Q: The target is a VanZ-like domain-containing protein from Noviherbaspirillum: MKNRQMLARWLLAAISRSGWASATLFGCYLLASLVFDAYSLYWWLDSVTHFSGGAALSYFLLDLFDSADDVVGPIPHPIRMVLVFSCVSSAAVFWEFYEFLCDYFLGTAMQLGLADTISDLFFGLLGSAAFLALHRWQGAFSRAGKRARPAKG

The starting design is a 65-residue minibinder: SFFVRFLLRLAERARERLRDGAPGNPRKVKTDSSALMHLLTLAYFASPSPSEREEVIRFFFDFFQ

Backbone model:
């Protein structure tokens, strides 16, 4: 009981803080698809969507794990990066698996073929990797900026 | 829940586009199908009570008849 309440508060707090990126992306996706028909006009837009999805999910998961001290104790920065990337990778795989099952059992057309599925996975993982690299680089900039103060004392 | 009903309304829009869309554009069909399934999944997990989740499941099966 106490563990379930702590987990729920942890997850809801993270959603409240950092879920906006994924929600905004989803809203933009719905507008582009259902209102503007943009995916029929721009062949590259699906790849951009997967890239952005990987980045947005990484933003959320990094915030989730950064706030996990009270739940699991402090997690070292390199391990947090690996956890975020691994979780995004798993989510991407399960989503493509879900698409296959929908197509097979429900007759949807969520998968265009093997090349498209591989492209979707690649760009999603690339988006996650790009976000994490920028996050690490911004951390390096902040430390470099602090260390760049004049050495003359 | 008004949020869940809003999501289901958007899901119905996606289904209408799939039924009325040009058959020769597979990427449009892919993105509308994905929008439909994302909306239904979100509506299910955003439903706070078993009766609302059952309503989402009913809408889901109505879409695929």
């Amino acid at each position: 009981m106490k563990n379930r309440q702590m987990l729920a508060r942890w997850l809801l707090a993270a959603i409240s803080r950092s879920g906006w990126a994924s929600a905004t992306l989803f809203g933009c996706y719905l507008l582009a698809s259902l209102v503007f028909d943009a995916y029929s006009l721009y062949w590259w837009l699906d790849s951009v969507t997967h890239f952005s999805g990987g980045a947005a999910l990484s933003y959320f998961l990094l915030d989730l794990f950064d706030s996990a001290d009270d739940v699991v104790g402090p997690i070292p920065h390199p391990i947090r990066m690996v956890l975020v990337f691994s979780c995004v990778s798993s989510a991407a795989v399960f989503w493509e698996f879900y698409e296959f099952l929908c197509d097979y059992f429900l007759g949807t057309a969520m998968q265009l073929g093997l090349a498209d599925t591989i492209s979707d996975l690649f760009f999603g993982l690339l988006g996650s990797a790009a976000f994490l690299a920028l996050h690490r680089w911004q951390g390096a900039f902040s430390r470099a900026g602090k260390r760049a103060r004049p050495a003359k004392g | 829940s008004f949020f869940v009903r809003f999501l289901l309304r958007l899901a119905e829009r996606a289904r209408e586009r799939l039924r009325d869309g040009a058959p020769g554009n597979p990427r449009k069909v892919k993105t509308d199908s994905s929008a439909l399934m994302h909306l239904l999944t979100l509506a299910y997990f955003a439903s706070p009570s078993p009766s609302e989740r059952e309503e989402v499941i009913r809408f889901f099966f109505d879409f695929f008849q």

How does it sit on the target?

A: Mainly through helix 2, which meets the target's acidic Asp46, Asp116 and Asp120 and a largely aromatic surface around Phe26, Tyr29 and Trp95. Helix 1 reaches target Leu34 and Asp37, and helix 3 rests against target Leu106. All structures and outcomes here are computed, not measured, and may be mistaken.

Q: In the model, does mutating binder Ser34 to Phe tighten or loosen the complex?

A: It loosens the modelled complex, so serine stays. This helix 2 residue only grazes target Tyr29, Glu99 and Met110. With phenylalanine there is no reliable placement of the binder, so contacts cannot explain the loss.

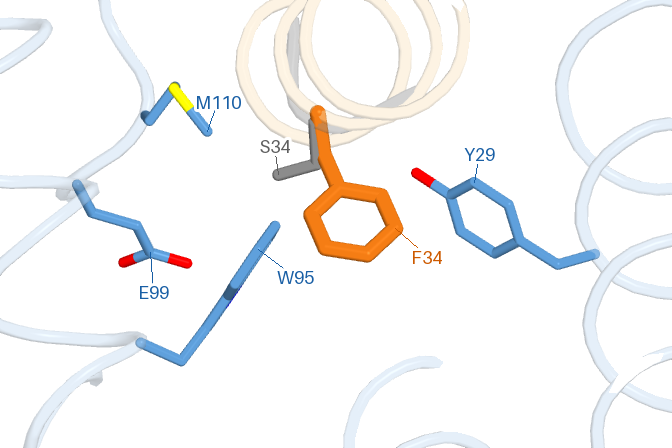
Binder Ser34 to Phe near target Tyr29, Trp95, Glu99 and Met110, with the old side chain gray, the new one orange and target residues blue. Only one of the repeated predictions is pictured each time, with dashes for its possible hydrogen bonds; some don't hold up in repeat predictions, and the text doesn't count them.

Q: Could Met37 to Trp with His38 to Trp give the binder a tighter hold?

A: No, a looser hold is predicted. On helix 2, Met37 lies against target Tyr98 and Met110, and binder His38 against target Phe26 and Trp95. The mutant has no convincing fit. Two bulky rings may crowd this surface, but neither can be blamed alone.

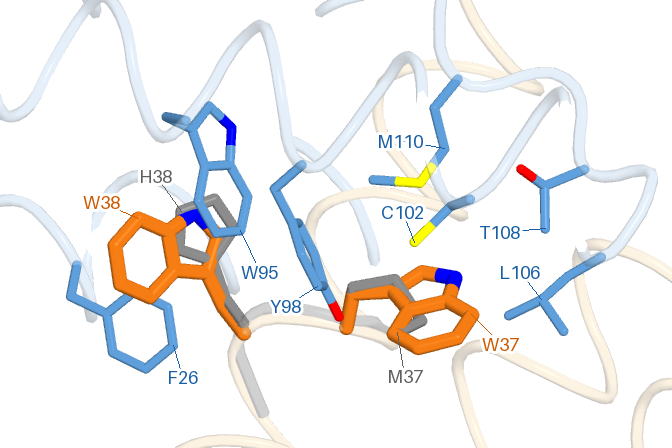
Binder Met37 to Trp and His38 to Trp, with target Phe26, Trp95, Tyr98 and Met110.

Q: What is the expected effect of Thr31 to Trp?

A: It is expected to enhance binding, making this the best design so far. On helix 2, threonine touches target Tyr39 and forms a backbone hydrogen bond to target Tyr29. Tryptophan spreads across target Tyr29, Tyr39, Asp46, Thr49 and His50 and hydrogen-bonds to that aspartate. Its indole probably fills space that threonine leaves empty.

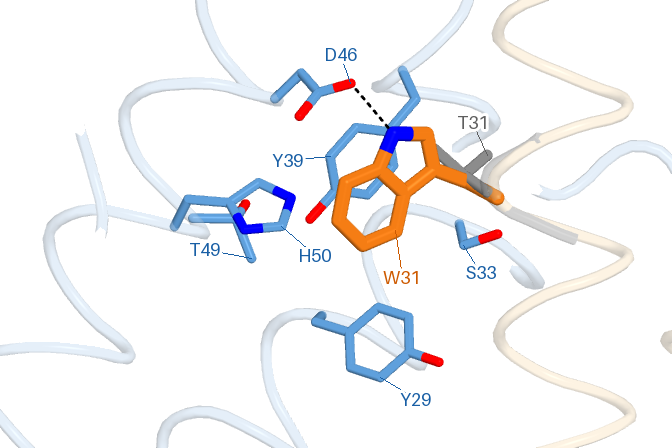
Binder Thr31 to Trp, with target Tyr29, Tyr39, Asp46, Thr49 and His50.

Q: Good or bad for binding: Ala35 to Ile?

A: Bad, by prediction. This helix 2 alanine nestles against target Tyr29 and Leu34, its backbone hydrogen-bonded to the tyrosine. Isoleucine leaves the docking uncertain, perhaps because a branched side chain prevents so close an approach.

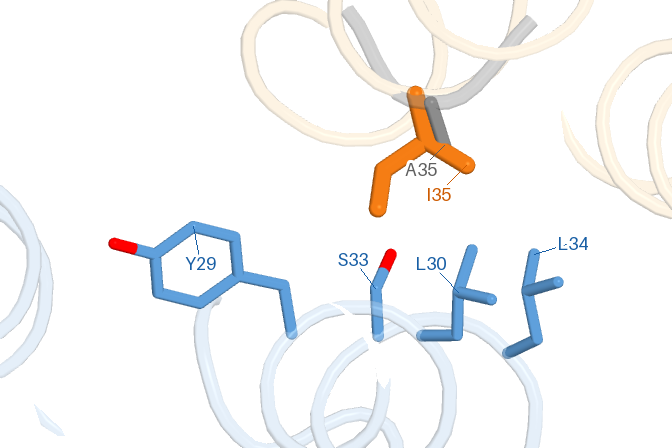
Binder Ala35 to Ile, with target Tyr29, Leu30, Ser33 and Leu34.

Q: Would Leu42 to Ile be preferred over the best design so far?

A: No, predicted binding is about the same, and leucine stays. Both reach from helix 2 to target Phe26, suggesting that either hydrophobic shape serves.

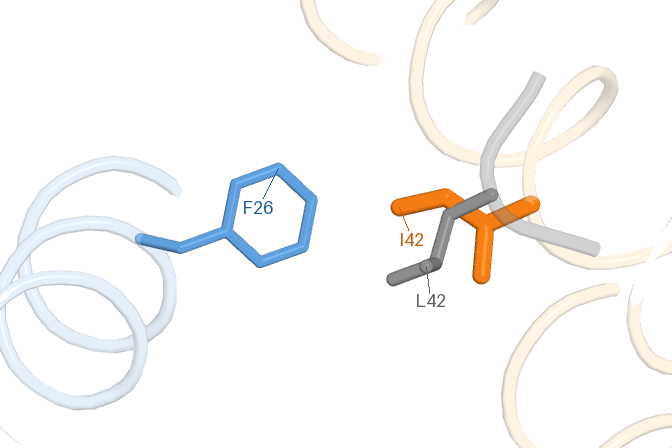
Binder Leu42 to Ile, with target Phe26.

Q: Do Trp31 to Tyr and Met37 to Tyr together tighten or loosen the complex?

A: They loosen the modelled complex greatly, leaving no dependable arrangement. Tyrosine may not reproduce Trp31's broad packing and bond to target Asp46, or may fit target Met110 less well than flexible methionine. The effects cannot be separated.

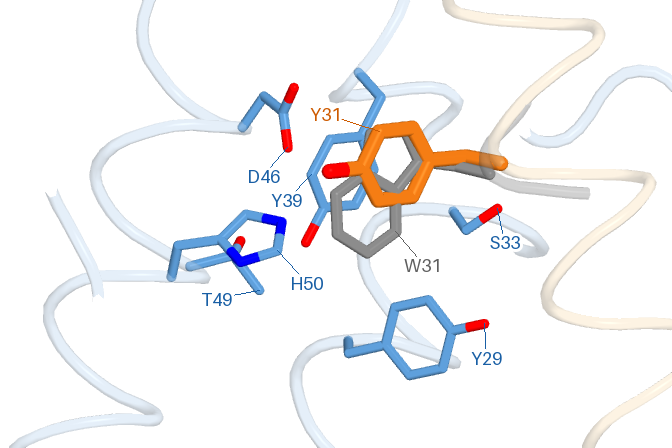
Binder Trp31 to Tyr, with target Tyr29, Tyr39, Asp46 and His50.

Q: Could Arg13 to Glu strengthen the binder's grip?

A: No, the predicted grip is weaker. From helix 1, arginine lies against target Leu34 and hydrogen-bonds to its backbone. The mutant cannot be placed with confidence, plausibly because glutamate is shorter and cannot donate that bond.

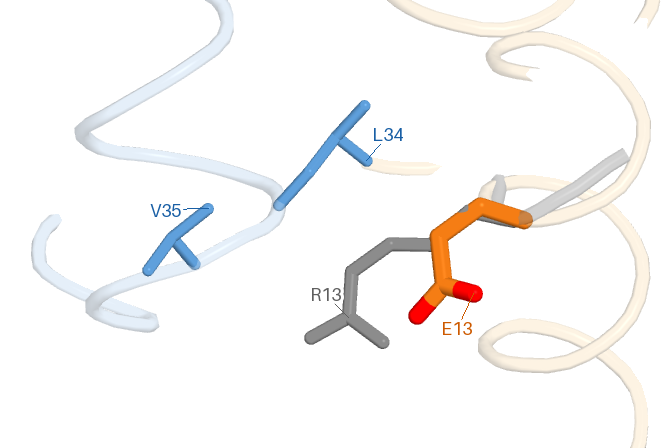
Binder Arg13 to Glu, with target Leu34 and Val35.

Q: What should Lys30 to Phe do to binding?

A: It is expected to diminish binding sharply. This helix 2 lysine forms salt bridges with target Asp46, Asp116 and Asp120 while resting on target Met110 and Leu112. Phenylalanine yields no trustworthy complex, probably because it offers the acidic cluster no positive charge.

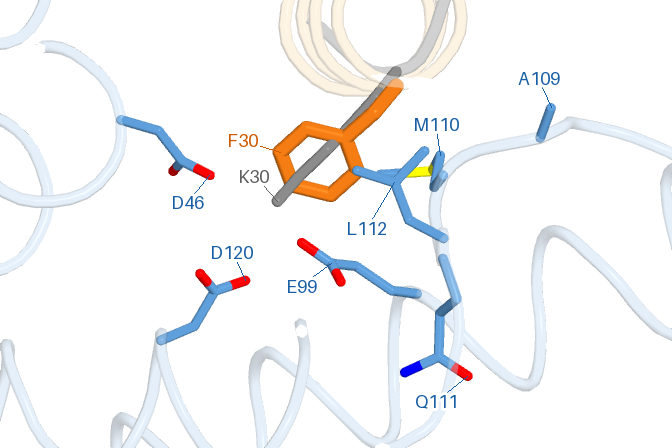
Binder Lys30 to Phe, with target Asp46, Met110, Leu112 and Asp120.

Q: Is His38 to Asp good or bad for binding?

A: Good, in the prediction, and it is carried forward with Trp31. Histidine touches target Phe26, Tyr29 and Trp95, hydrogen-bonding to the last two. Aspartate still touches target Phe26 and Trp95 and keeps the Tyr29 bond. Elsewhere, binder Ser34 gains a hydrogen bond to target Tyr29, and binder Asn25 one to the backbone of target Ser40. The shorter side chain may let helix 2 settle better.

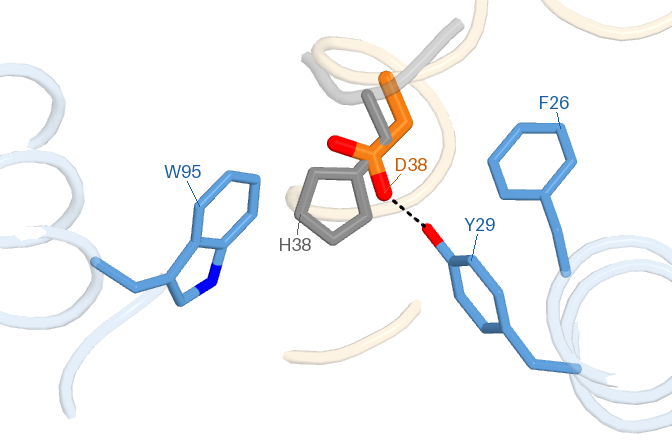
Binder His38 to Asp, with target Phe26, Tyr29 and Trp95.

Q: Could Val29 to Ser give a tighter hold?

A: No, the predicted hold stays similar, so valine remains. Either residue on helix 2 merely brushes target Ala109. Binder Ser33 gains a hydrogen bond to that alanine's backbone while binder Asn25 loses contact with target Ser40, possibly an even trade.

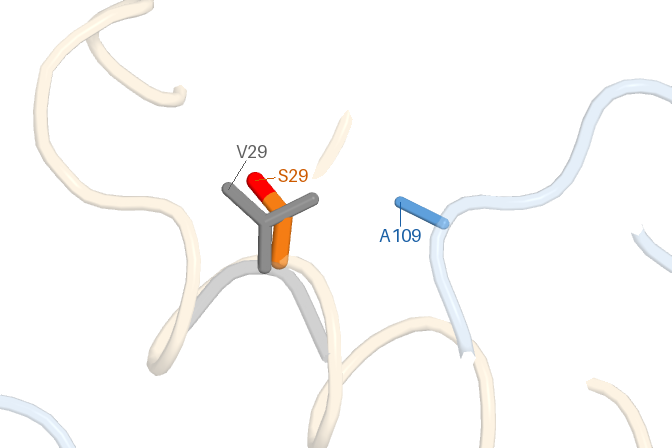
Binder Val29 to Ser, with target Ala109.

Q: Does Ala35 to Glu tighten or loosen the modelled complex?

A: It loosens it greatly, and no credible docking emerges. Like isoleucine, glutamate probably lacks room beside target Tyr29 and Leu34, and it may also bury an unpaired charge.

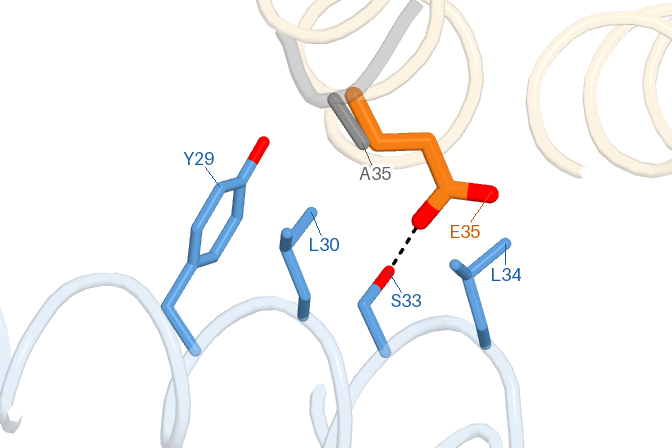
Binder Ala35 to Glu, with target Tyr29, Leu30 and Leu34.

Q: Could Ser34 to Tyr make the binder hold more firmly?

A: Yes, a firmer hold is predicted, and this becomes the best design so far. Serine hydrogen-bonds to target Tyr29. Tyrosine keeps the backbone bond, fits against target Tyr29, Trp95, Glu99 and Met110, and hydrogen-bonds to the glutamate. Its hydroxyl may explain the contrast with phenylalanine, although that design also lacks binder Trp31 and Asp38.

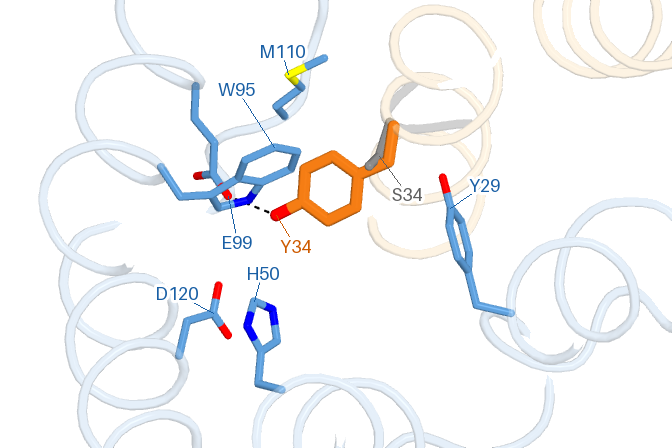
Binder Ser34 to Tyr, with target Tyr29, Trp95, Glu99 and Met110.

Q: What effect is expected from Asp32 to Tyr?

A: Much weaker binding is expected. The helix 2 aspartate hydrogen-bonds to target Ser33, whereas tyrosine leans on target Leu34 and bonds to target Asp37. Binder Arg17 loses its packing and salt bridge with those two residues. Binder Lys28 picks up a bridge to target Asp37, but apparently that does not compensate.

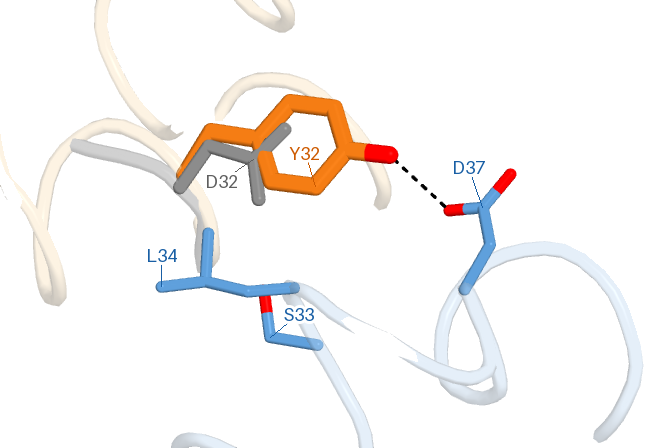
Binder Asp32 to Tyr, with target Ser33, Leu34 and Asp37.

Q: Good or bad: Asp38 to Gln?

A: Bad for predicted binding. Glutamine keeps the hydrogen bond to target Tyr29 and adds packing against target Tyr29 and Trp95. However, binder Tyr34 and Ala35 lose their backbone bonds to target Tyr29, so the longer side chain may nudge the helix out of place.

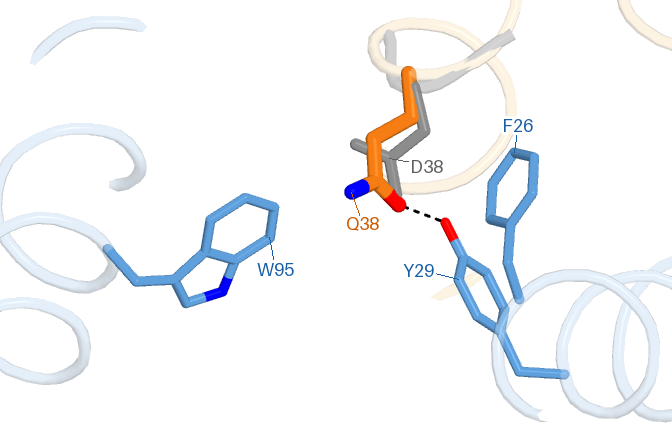
Binder Asp38 to Gln, with target Phe26, Tyr29 and Trp95.

Q: Would Lys28 to Ala be preferred for engaging the target?

A: No, neither design is predicted to bind better, and lysine stays. It only skims target Asp37 and Ser40 from helix 2, while alanine rests on that serine. The charge seems dispensable here.

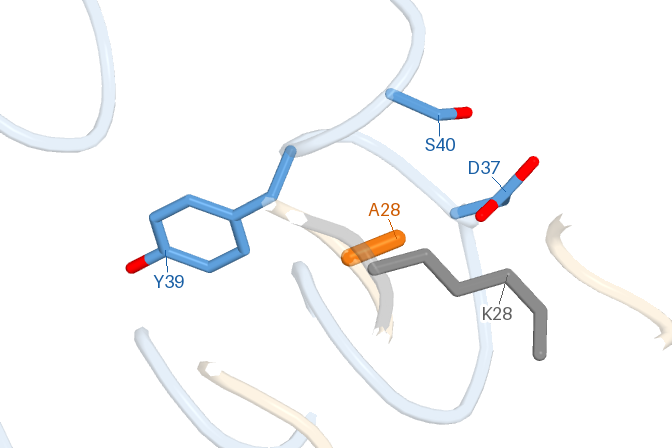
Binder Lys28 to Ala, with target Asp37, Tyr39 and Ser40.

Q: Do Ser33 to Asp and Ser47 to Ala tighten or loosen the complex?

A: They tighten the modelled complex, and both are kept. On helix 2, binder Ser33 touches target Met110. Aspartate adds contact with target Thr108 and a hydrogen bond to the backbone of target Ala109, which may secure that loop. Binder position 47, itself in a loop, makes no lasting target contact either way, but neither mutation can take sole credit.

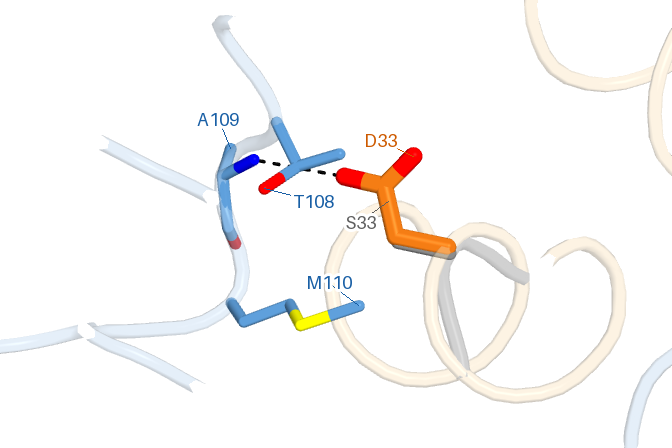
Binder Ser33 to Asp, with target Thr108, Ala109 and Met110.

Q: Could Asp33 to Thr improve the hold?

A: No, the computed hold is similar, so aspartate stays. Threonine still meets target Thr108 and Met110 without bonding to target Ala109, suggesting that this bond is not essential.

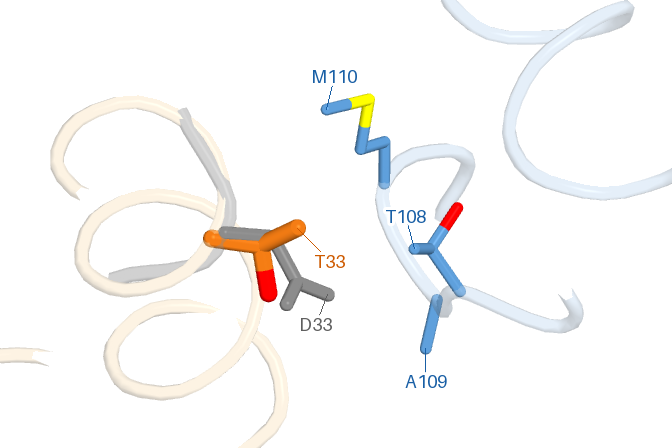
Binder Asp33 to Thr, with target Thr108, Ala109 and Met110.

Q: How is Lys30 to Leu expected to affect binding?

A: It is expected to diminish binding greatly. Leucine preserves the packing against target Met110 and Leu112 but loses the salt bridges, and binder Tyr34 and Ala35 lose packing against target Tyr29. As with phenylalanine, hydrophobic bulk seems no substitute for the charge.

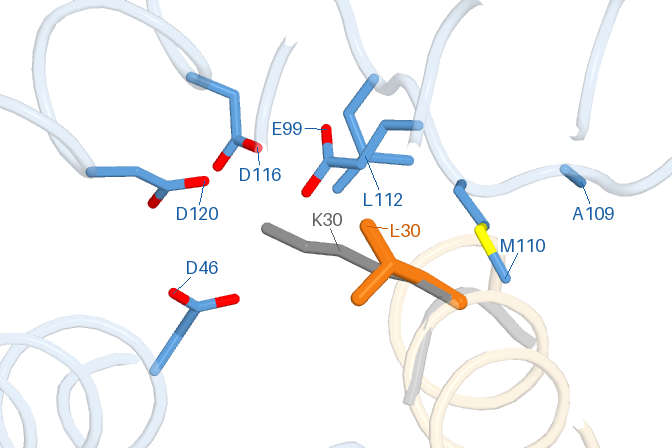
Binder Lys30 to Leu, with target Asp46, Met110, Leu112, Asp116 and Asp120.

Q: Which design is best overall?

A: The one combining Thr31 to Trp, Ser33 to Asp, Ser34 to Tyr, His38 to Asp and Ser47 to Ala. It is predicted to bind far better than the start, with a confidently modelled interface.

Its sequence is: SFFVRFLLRLAERARERLRDGAPGNPRKVKWDDYALMDLLTLAYFAAPSPSEREEVIRFFFDFFQ

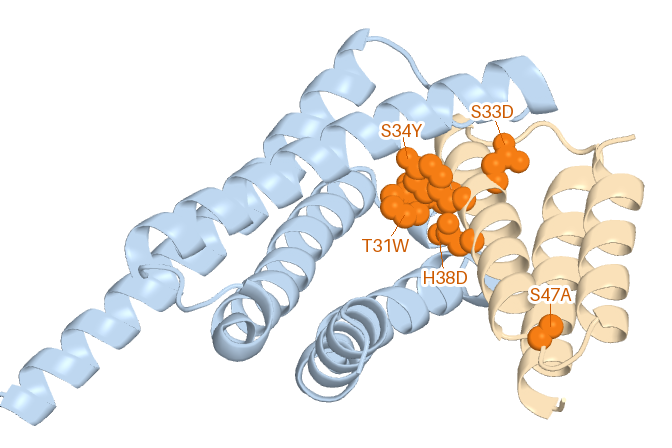
The whole final complex, with the target pale blue, the binder pale orange and side chains that differ from the start as orange spheres.

Q: What does this target want from a binder?

A: The predictions favor an interface carried by helix 2: positive Lys30 against the target's aspartates, broad Trp31 between target Tyr29 and Asp46, and Tyr34 reaching target Glu99. They also favor compact binder residues nearby, namely Ala35, Asp32 and Asp38, with Arg13 and Arg17 supporting from helix 1. Binder position 33 accepts Asp or Thr, 42 accepts Leu or Ile, and 28 and 29 tolerate smaller residues.

They argue against a hydrophobic residue at binder position 30, an acid at 13, a bulky ring at 32, larger side chains at 35, and lengthening Asp38 to Gln. Added contact appears to help only when neighboring residues keep their grip.